# A minibinder interface with a thioesterase domain-containing protein

The target is a thioesterase domain-containing protein from Pseudomonadota.

Target sequence: MAKTSVVVRTQWLARKRAKRADVSGMPAPAALPRHELKQRSGLDLLREVVTGTLPAGPMNNTLDFFLAEIEPGRAVYEGNPRAEFFNLIGSVHGGWSAAILDSCVASAIHSVLPVGKGYTTVELKVNFVRAVTAECGPLRAEGKVINIGGRIGTAEGRLTDSAGRLYAHATTTCLFFDMSERKRDRG

Starting binder sequence: MNFAFIKTEEEREAVRRAVRAELQRLKDAGAEDDDEILVEIELNGEPNVARGTMTLREAKARFEVEL

Structure prediction before any mutation:
């Protein structure tokens, strides 16, 4: 008697993706020209990114994370770990976690900067606590300002899933500069 | 549920039962309906008669499985 032989293999690839609005209805990812940056406070700029009035940064799109929430001193990114982000060993590369954390801590600081003030990151430290896998599902990276001085700001961030499990955390130091400065002058 | 590789009702039921078992394993491990999965099927020694990425919900509908 010939019997039907069936083998089924399944692999859990990813949790349900966090989604912003349909990307076809938003501006394509792009860097903003300097004049657009100079005309907005950090908070106004980031709110326009959240609503889709301004484009998301291209790296965010490539790495499948986006700014989901912004308020003064606080930023949340949501990201989707994927097998395409694996290191050779089959877990999500630490650089992915570092990139989403860099984004949330920098945006938290950016959100409190006035019109005409820019920043650059001079330190990012990340501690990896739990491996990120394709099965983790959407992760949230929440950044919060620690301190804002005249020349520098600091912030901290946490990368968690919907159950509150901690995957990584970070601190950053950003240096401030006046975007209206024409360099030196003089001479 | 009409797959070109299924030729008999016996084959259809065998595929449904085997898919159900695998999807139940994923659900027991914590997968939810909108999670993405890879499904690979070998039938009567022929590998990859079906292979595709879909959500758990789509797999249940496509293979007519209830968990």
């Amino acid at each position: 008697m010939a019997k039907t032989s069936v083998v089924v293999r399944t692999q859990w690839l990813a949790r349900k993706r966090a989604k912003r609005a349909d990307v076809s209805g938003m501006p394509a990812p792009a860097a903003l020209p300097r004049h657009e940056l100079k005309q907005r406070s950090g908070l106004d700029l980031l709110r326009e990114v959240v609503t889709g009035t301004l484009p998301a940064g291209p790296m965010n799109n490539t790495l499948d994370f986006f700014l989901a929430e912004i308020e003064p001193g606080r930023a949340v990114y949501e990201g989707n770990p994927r097998a395409e982000f694996f290191n050779l060993i089959g877990s999500v590369h630490g650089g992915w976690s570092a990139a989403i954390l860099d984004s949330c801590v920098a945006s938290a600081i950016h959100s409190v900067l006035p019109v005409g003030k820019g920043y650059t990151t001079v330190e990012l430290k990340v501690n990896f606590v739990r491996a990120v896998t394709a099965e983790c599902g959407p992760l949230r990276a929440e950044g919060k300002v620690i301190n804002i001085g005249g020349r520098i700001g600091t912030a901290e961030g946490r990368l968690t899933d919907s159950a509150g499990r901690l995957y990584a955390h970070a601190t950053t130091t950003c240096l401030f500069f006046d975007m209206s400065e024409r360099k030196r002058d003089r001479g | 549920m009409n797959f070109a590789f299924i030729k008999t009702e016996e084959e259809r039921e065998a595929v449904r039962r085997a898919v159900r078992a695998e999807l139940q394993r994923l659900k027991d491990a914590g997968a939810e309906d909108d999670d993405e999965i890879l499904v690979e099927i070998e039938l009567n020694g022929e590998p990859n008669v079906a292979r595709g990425t879909m959500t758990l919900r789509e797999a249940k509908a496509r293979f007519e499985v209830e968990l």

All structures and binding effects described here are computed estimates, and none has been tested experimentally.

## The strand pairing and first helix

The first mutant combines E11R, E36Q, L38S and E40Y. In the starting binder, the initial baseline, helical E11 grazes target T4. Strand residues E36, L38 and E40 pair through their backbones with target L13/A14, Q11 and R9, respectively, and L38 also rests against target L13. Computationally, this mutant binds less favorably than the baseline, and it has no reliable placement. Serine may leave target L13 poorly covered, although no substitution is isolated.

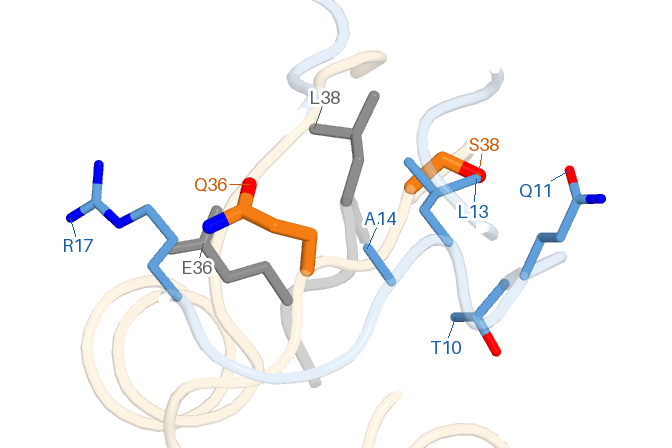
Binder E36Q and L38S near target Q11, L13 and A14, with old side chains gray, new ones orange and target residues blue. The close-ups each come from a single predicted structure, whose polar contacts are dashed; the text goes by what most predictions agree on, which may be fewer bonds.

The next mutant carries E11Q, A14I, R25D and D35T. Binder E11 and A14 lie against target T4, and R25 hydrogen-bonds to target T10. In a binder loop, D35 hydrogen-bonds to target W12 and the K16 backbone and forms a salt bridge with target R15. The set is predicted to destabilize the complex, and no dependable arrangement emerges. Losing the polar contacts of binder R25 or D35 could be responsible.

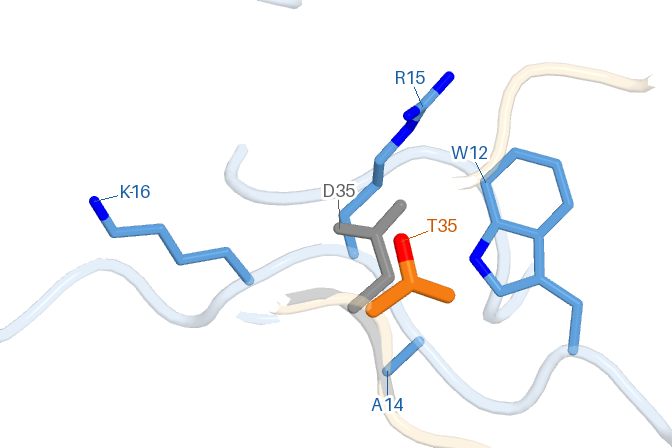
Binder D35T, overlaid on the baseline pose, near target W12, R15 and K16.

## The loop beside target W12

A31W replaces a binder loop alanine that sits against target W12. Predicted binding falls relative to the baseline, and the mutant's position is uncertain. A bulky indole may not fit where a methyl group meets the target's ring.

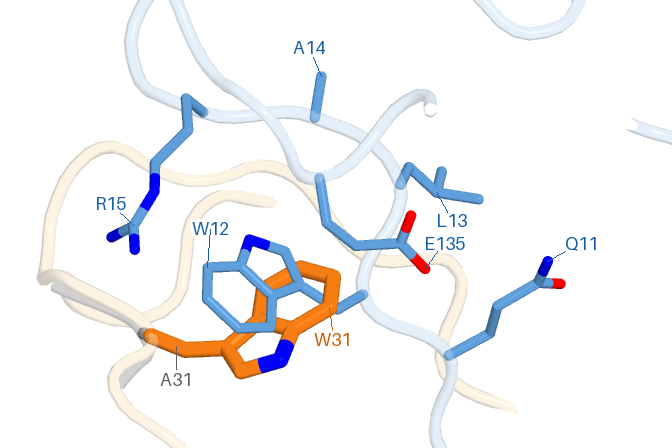
Binder A31W, overlaid on the baseline pose, near target W12, R15 and E135.

A18K, D35S, I37N and N44S are applied together. Binder A18 contacts target V6 and V8, D35 engages target W12, R15 and K16, I37 brushes target Q11–L13, and N44 hydrogen-bonds to the target S5 backbone. The computed change in binding is a decrease, with no trustworthy pose. Lysine beside the target's valines and loss of the aspartate's charge are both plausible causes.

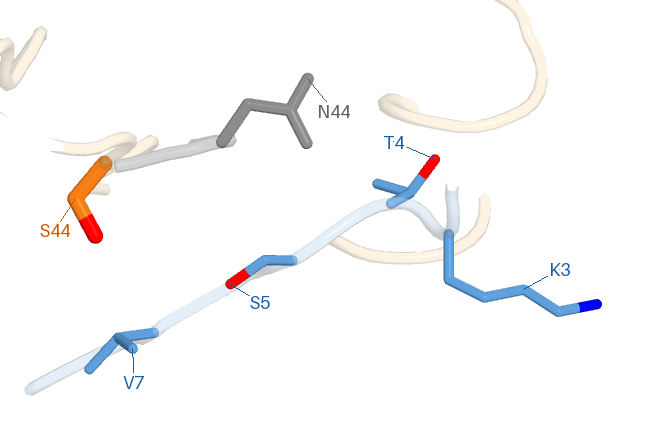
Binder N44S, overlaid on the baseline pose, near target T4, S5 and V7.

A31F returns to the binder alanine touching target W12. In the model, this mutant binds less favorably than the baseline and cannot be placed with confidence. Since tryptophan behaves similarly, the site probably lacks room for an aromatic ring. The starting design remains the baseline.

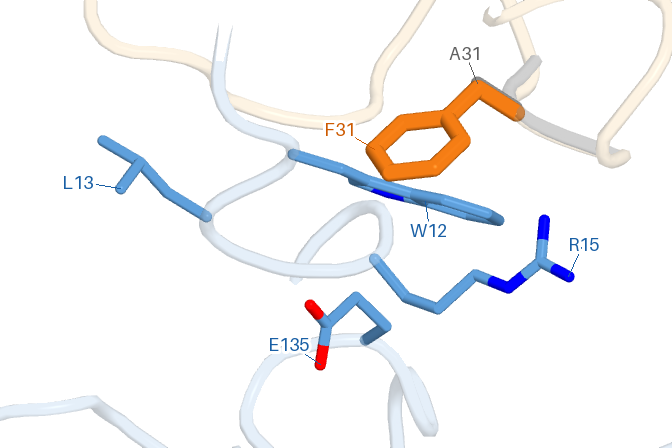
Binder A31F, overlaid on the baseline pose, near target W12, R15 and E135.

## The binder's N-terminus, loops and flanking contacts

F3H, E36F, V49M and A50Y alter the N-terminal loop and both strands. Binder F3, V49 and A50 have no persistent target contacts, while E36 pairs with the backbone of target L13 and A14. The combination is predicted to stabilize the complex and becomes the baseline.

Binder F36 keeps the pairing and adds side-chain contact with the same residues. Binder H3 hydrogen-bonds to target E71 and R74, M49 meets target P72, and Y50 lies against target E69 and E71, hydrogen-bonding to E69. Binder A4 and F5 also engage target E71, while binder E42 loses its packing against target V7. The improvement probably reflects a broader interface, with hydrogen-bond donors suiting the target's glutamates, but individual contributions are unresolved.

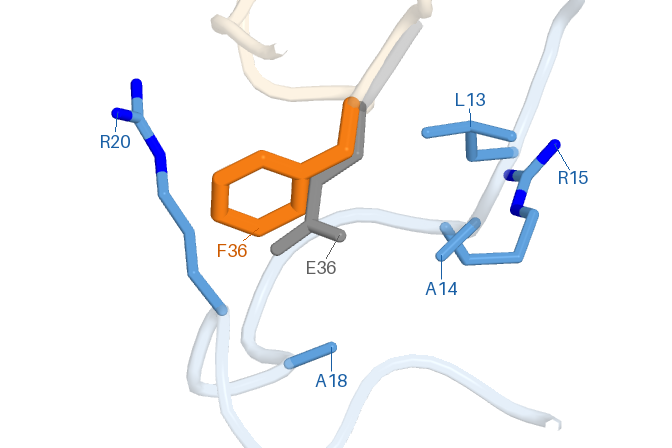
Binder E36F near target L13, A14 and R20, with the earlier binder overlaid on the new pose.

The following mutant contains F5Y, A29Y, A31V and D35Y. Binder F5 contacts target E71 through its ring and backbone, A29 and A31 border target W12, and D35 holds target W12, R15 and K16. Predicted binding drops sharply against the baseline, leaving no credible pose. Larger side chains may crowd target W12, consistent with the other substitutions at binder position 31, although the aspartate's hydrogen-bonding group is also removed.

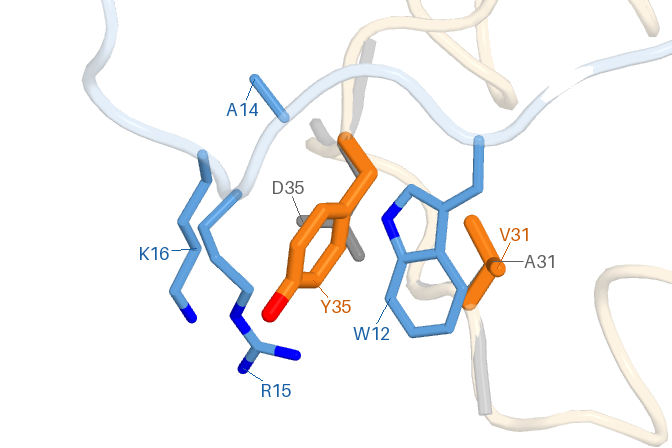
Binder D35Y and A31V, overlaid on the baseline pose, near target W12, R15 and K16.

R25Q shortens and neutralizes the binder arginine that hydrogen-bonds to the side chain and backbone of target T10. The calculated effect is a decrease in binding. Glutamine makes no lasting target contact, and the pose shifts. Binder L26 now touches target W12, but hydrogen bonds from the binder's N-terminal loop to target E71 and R74 disappear. Arginine's reach may therefore help orient the whole binder.

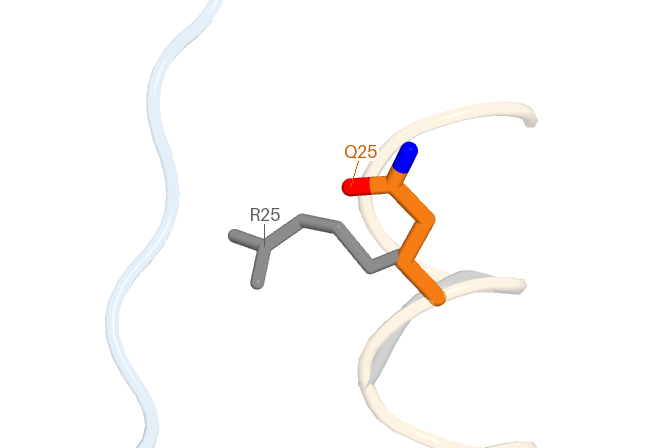
Binder R25Q, with the earlier binder overlaid on the new pose.

N2L changes a binder loop residue that only skims target R74 and E142. Computationally, the mutant binds far less favorably than the baseline, with no well-defined placement. Leucine may suit these charged neighbors poorly, but such faint contacts do not explain the size of the effect.

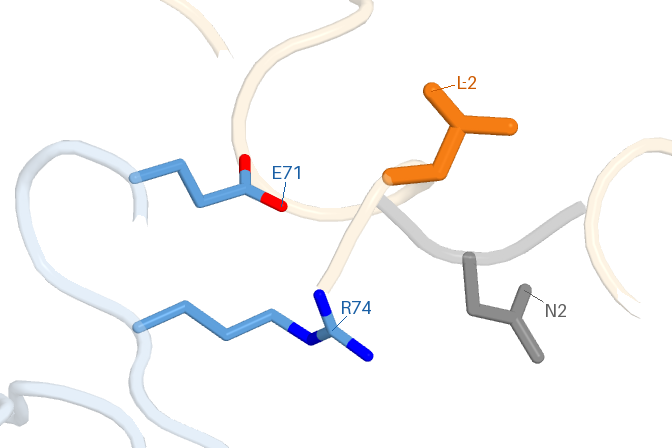
Binder N2L, overlaid on the baseline pose, near target E71 and R74.

N48D introduces a negative charge at a binder loop asparagine that lies against target R47 and hydrogen-bonds to it. The substitution is predicted to stabilize the complex and is carried forward. Binder D48 now touches target P72, and binder R51 trades packing against target T51 for a hydrogen bond. The binder also loses its H3 bond to target R74 and its T53 contact with target V50. Attraction to target R47 is conceivable, but no salt bridge to it appears in this model, so the contacts leave the gain unexplained.

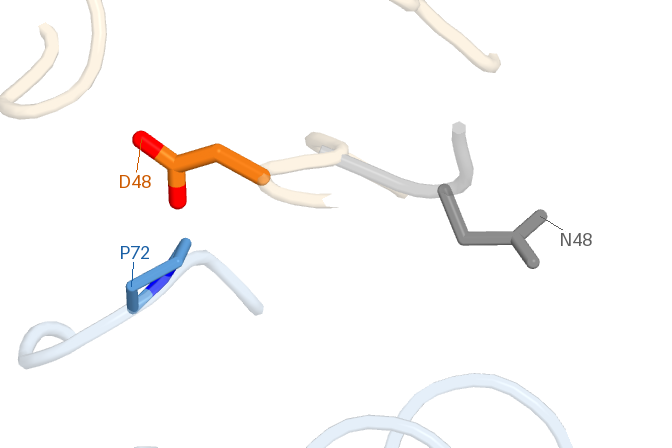
Binder N48D near target P72, with the earlier binder overlaid on the new pose.

## The helix and strands facing target R9–T10 and A68–E71

R25Y and E40N replace the binder arginine bonded to target T10 and the glutamate whose backbone pairs with target R9. Modeled binding is far below the baseline, and the pose is unresolved. Losing the arginine probably contributes, given the R25Q result, while the role of E40N remains unknown.

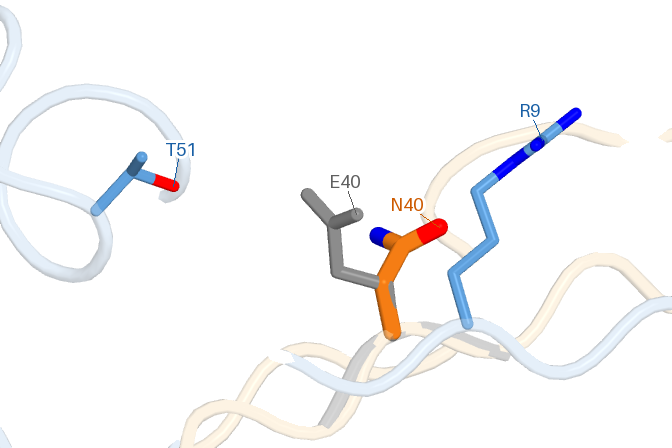
Binder E40N, overlaid on the baseline pose, near target R9 and T51.

Y50F and T53V each remove a hydroxyl from the binder's second strand. Binder Y50 hydrogen-bonds to target E69 and rests against target E69 and E71, while T53 pairs with the target A68 backbone. The predicted change is a large decrease in binding, without a reliable pose. Valine can still form backbone bonds, so the tyrosine hydroxyl is the likelier cause.

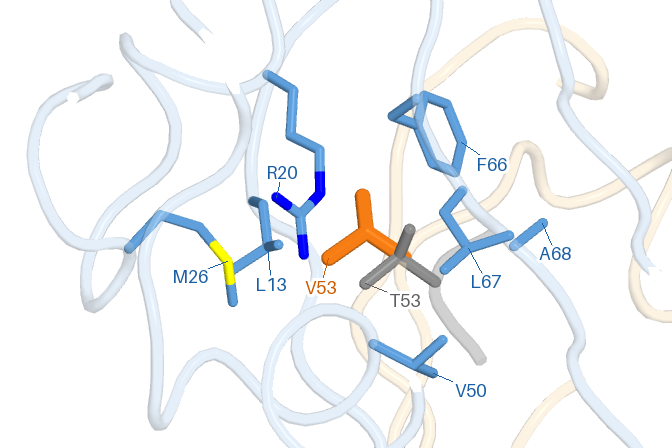
Binder T53V near target V50, F66 and A68.

Y50F alone keeps the binder's ring but removes the group bonded to target E69. In the calculation, it too binds far less favorably than the baseline and has no dependable placement. This substitution thus suffices for a large predicted loss, probably because a bare phenyl ring cannot donate a hydrogen bond to the target's carboxylate. The baseline keeps Y50.

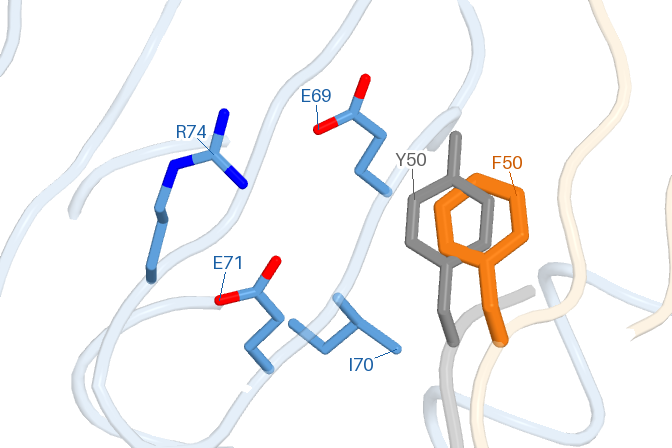
Binder Y50F near target E69, E71 and R74.

## Contacts at target E71 and T4–V8

F5W and V19I enlarge two binder residues: F5, whose backbone hydrogen-bonds to target E71, and helical V19, which contacts target V8. The pair is predicted to stabilize the complex and enters the baseline.

Binder W5 lies against target E71 and hydrogen-bonds to it, as does binder H3, while I19 preserves the contact with target V8. Binder D48 gains contact with target R47, although binder A4 releases target E71 and binder E10 releases target T4. The indole's donor may suit the glutamate, and isoleucine may fill more space beside the valine, but neither is tested separately.

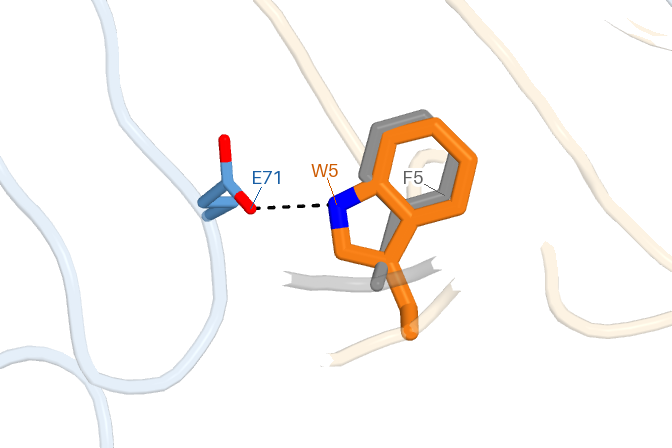
Binder F5W near target E71.

L43F substitutes a residue in the binder's first strand that makes only glancing contact with target T4, S5 and V6. Predicted binding rises over the baseline, and the substitution is retained. Binder F43 sits against target T4 and V6, suggesting that the ring fills space left by leucine. Binder E40 gains a salt bridge with target R47, and binder E42 again contacts target V7. In exchange, binder D48 approaches the like-charged target D44, and contacts with target R17, R20 and the R47 backbone are lost.

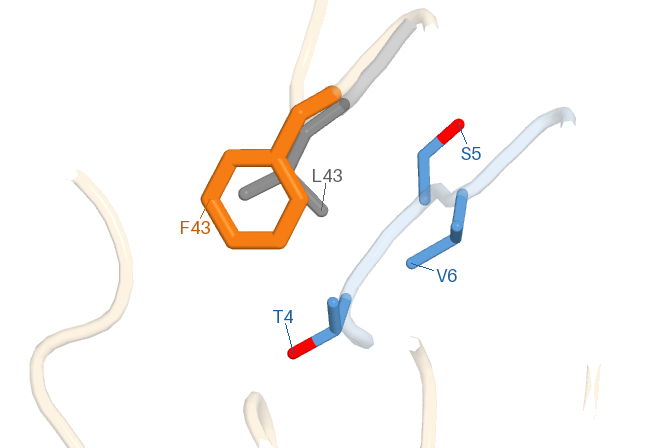
Binder L43F near target T4, S5 and V6.

## The interface as a whole

The best design carries F3H, F5W, V19I, E36F, L43F, N48D, V49M and A50Y. It is predicted to bind far better than the starting binder, with a confidently modeled interface.

Final binder sequence: MNHAWIKTEEEREAVRRAIRAELQRLKDAGAEDDDFILVEIEFNGEPDMYRGTMTLREAKARFEVEL

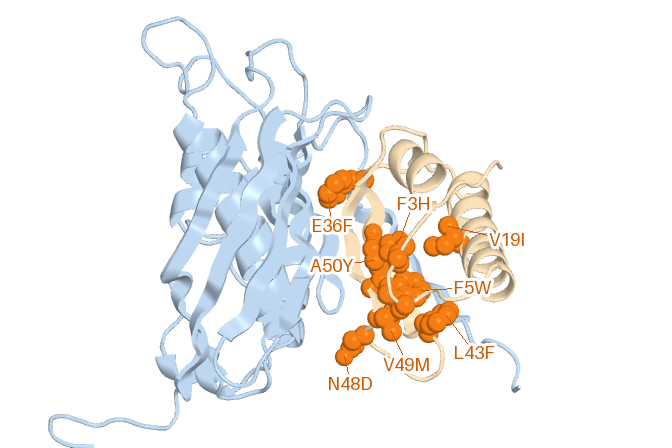
The final complex, with the target pale blue, the binder pale orange and substituted side chains as orange spheres.

The predictions favor a binder strand paired along target S5–A14 and flanked by nonpolar side chains: binder A18, I19 and F43 over target T4, V6 and V8, and binder F36 and L38 against target L13. Around target E69 and E71, they favor rings that donate hydrogen bonds, namely binder H3, W5 and especially Y50.

Elsewhere, the models favor arginine at binder position 25 to reach target T10, a small residue at 31 beside target W12, and aspartate at 48 near target R47. Binder D35, which pairs with target R15, also appears worth keeping, although it is never changed alone. The predictions argue against aromatic bulk at binder position 31, leucine at 2, replacement of R25 and removal of the Y50 hydroxyl.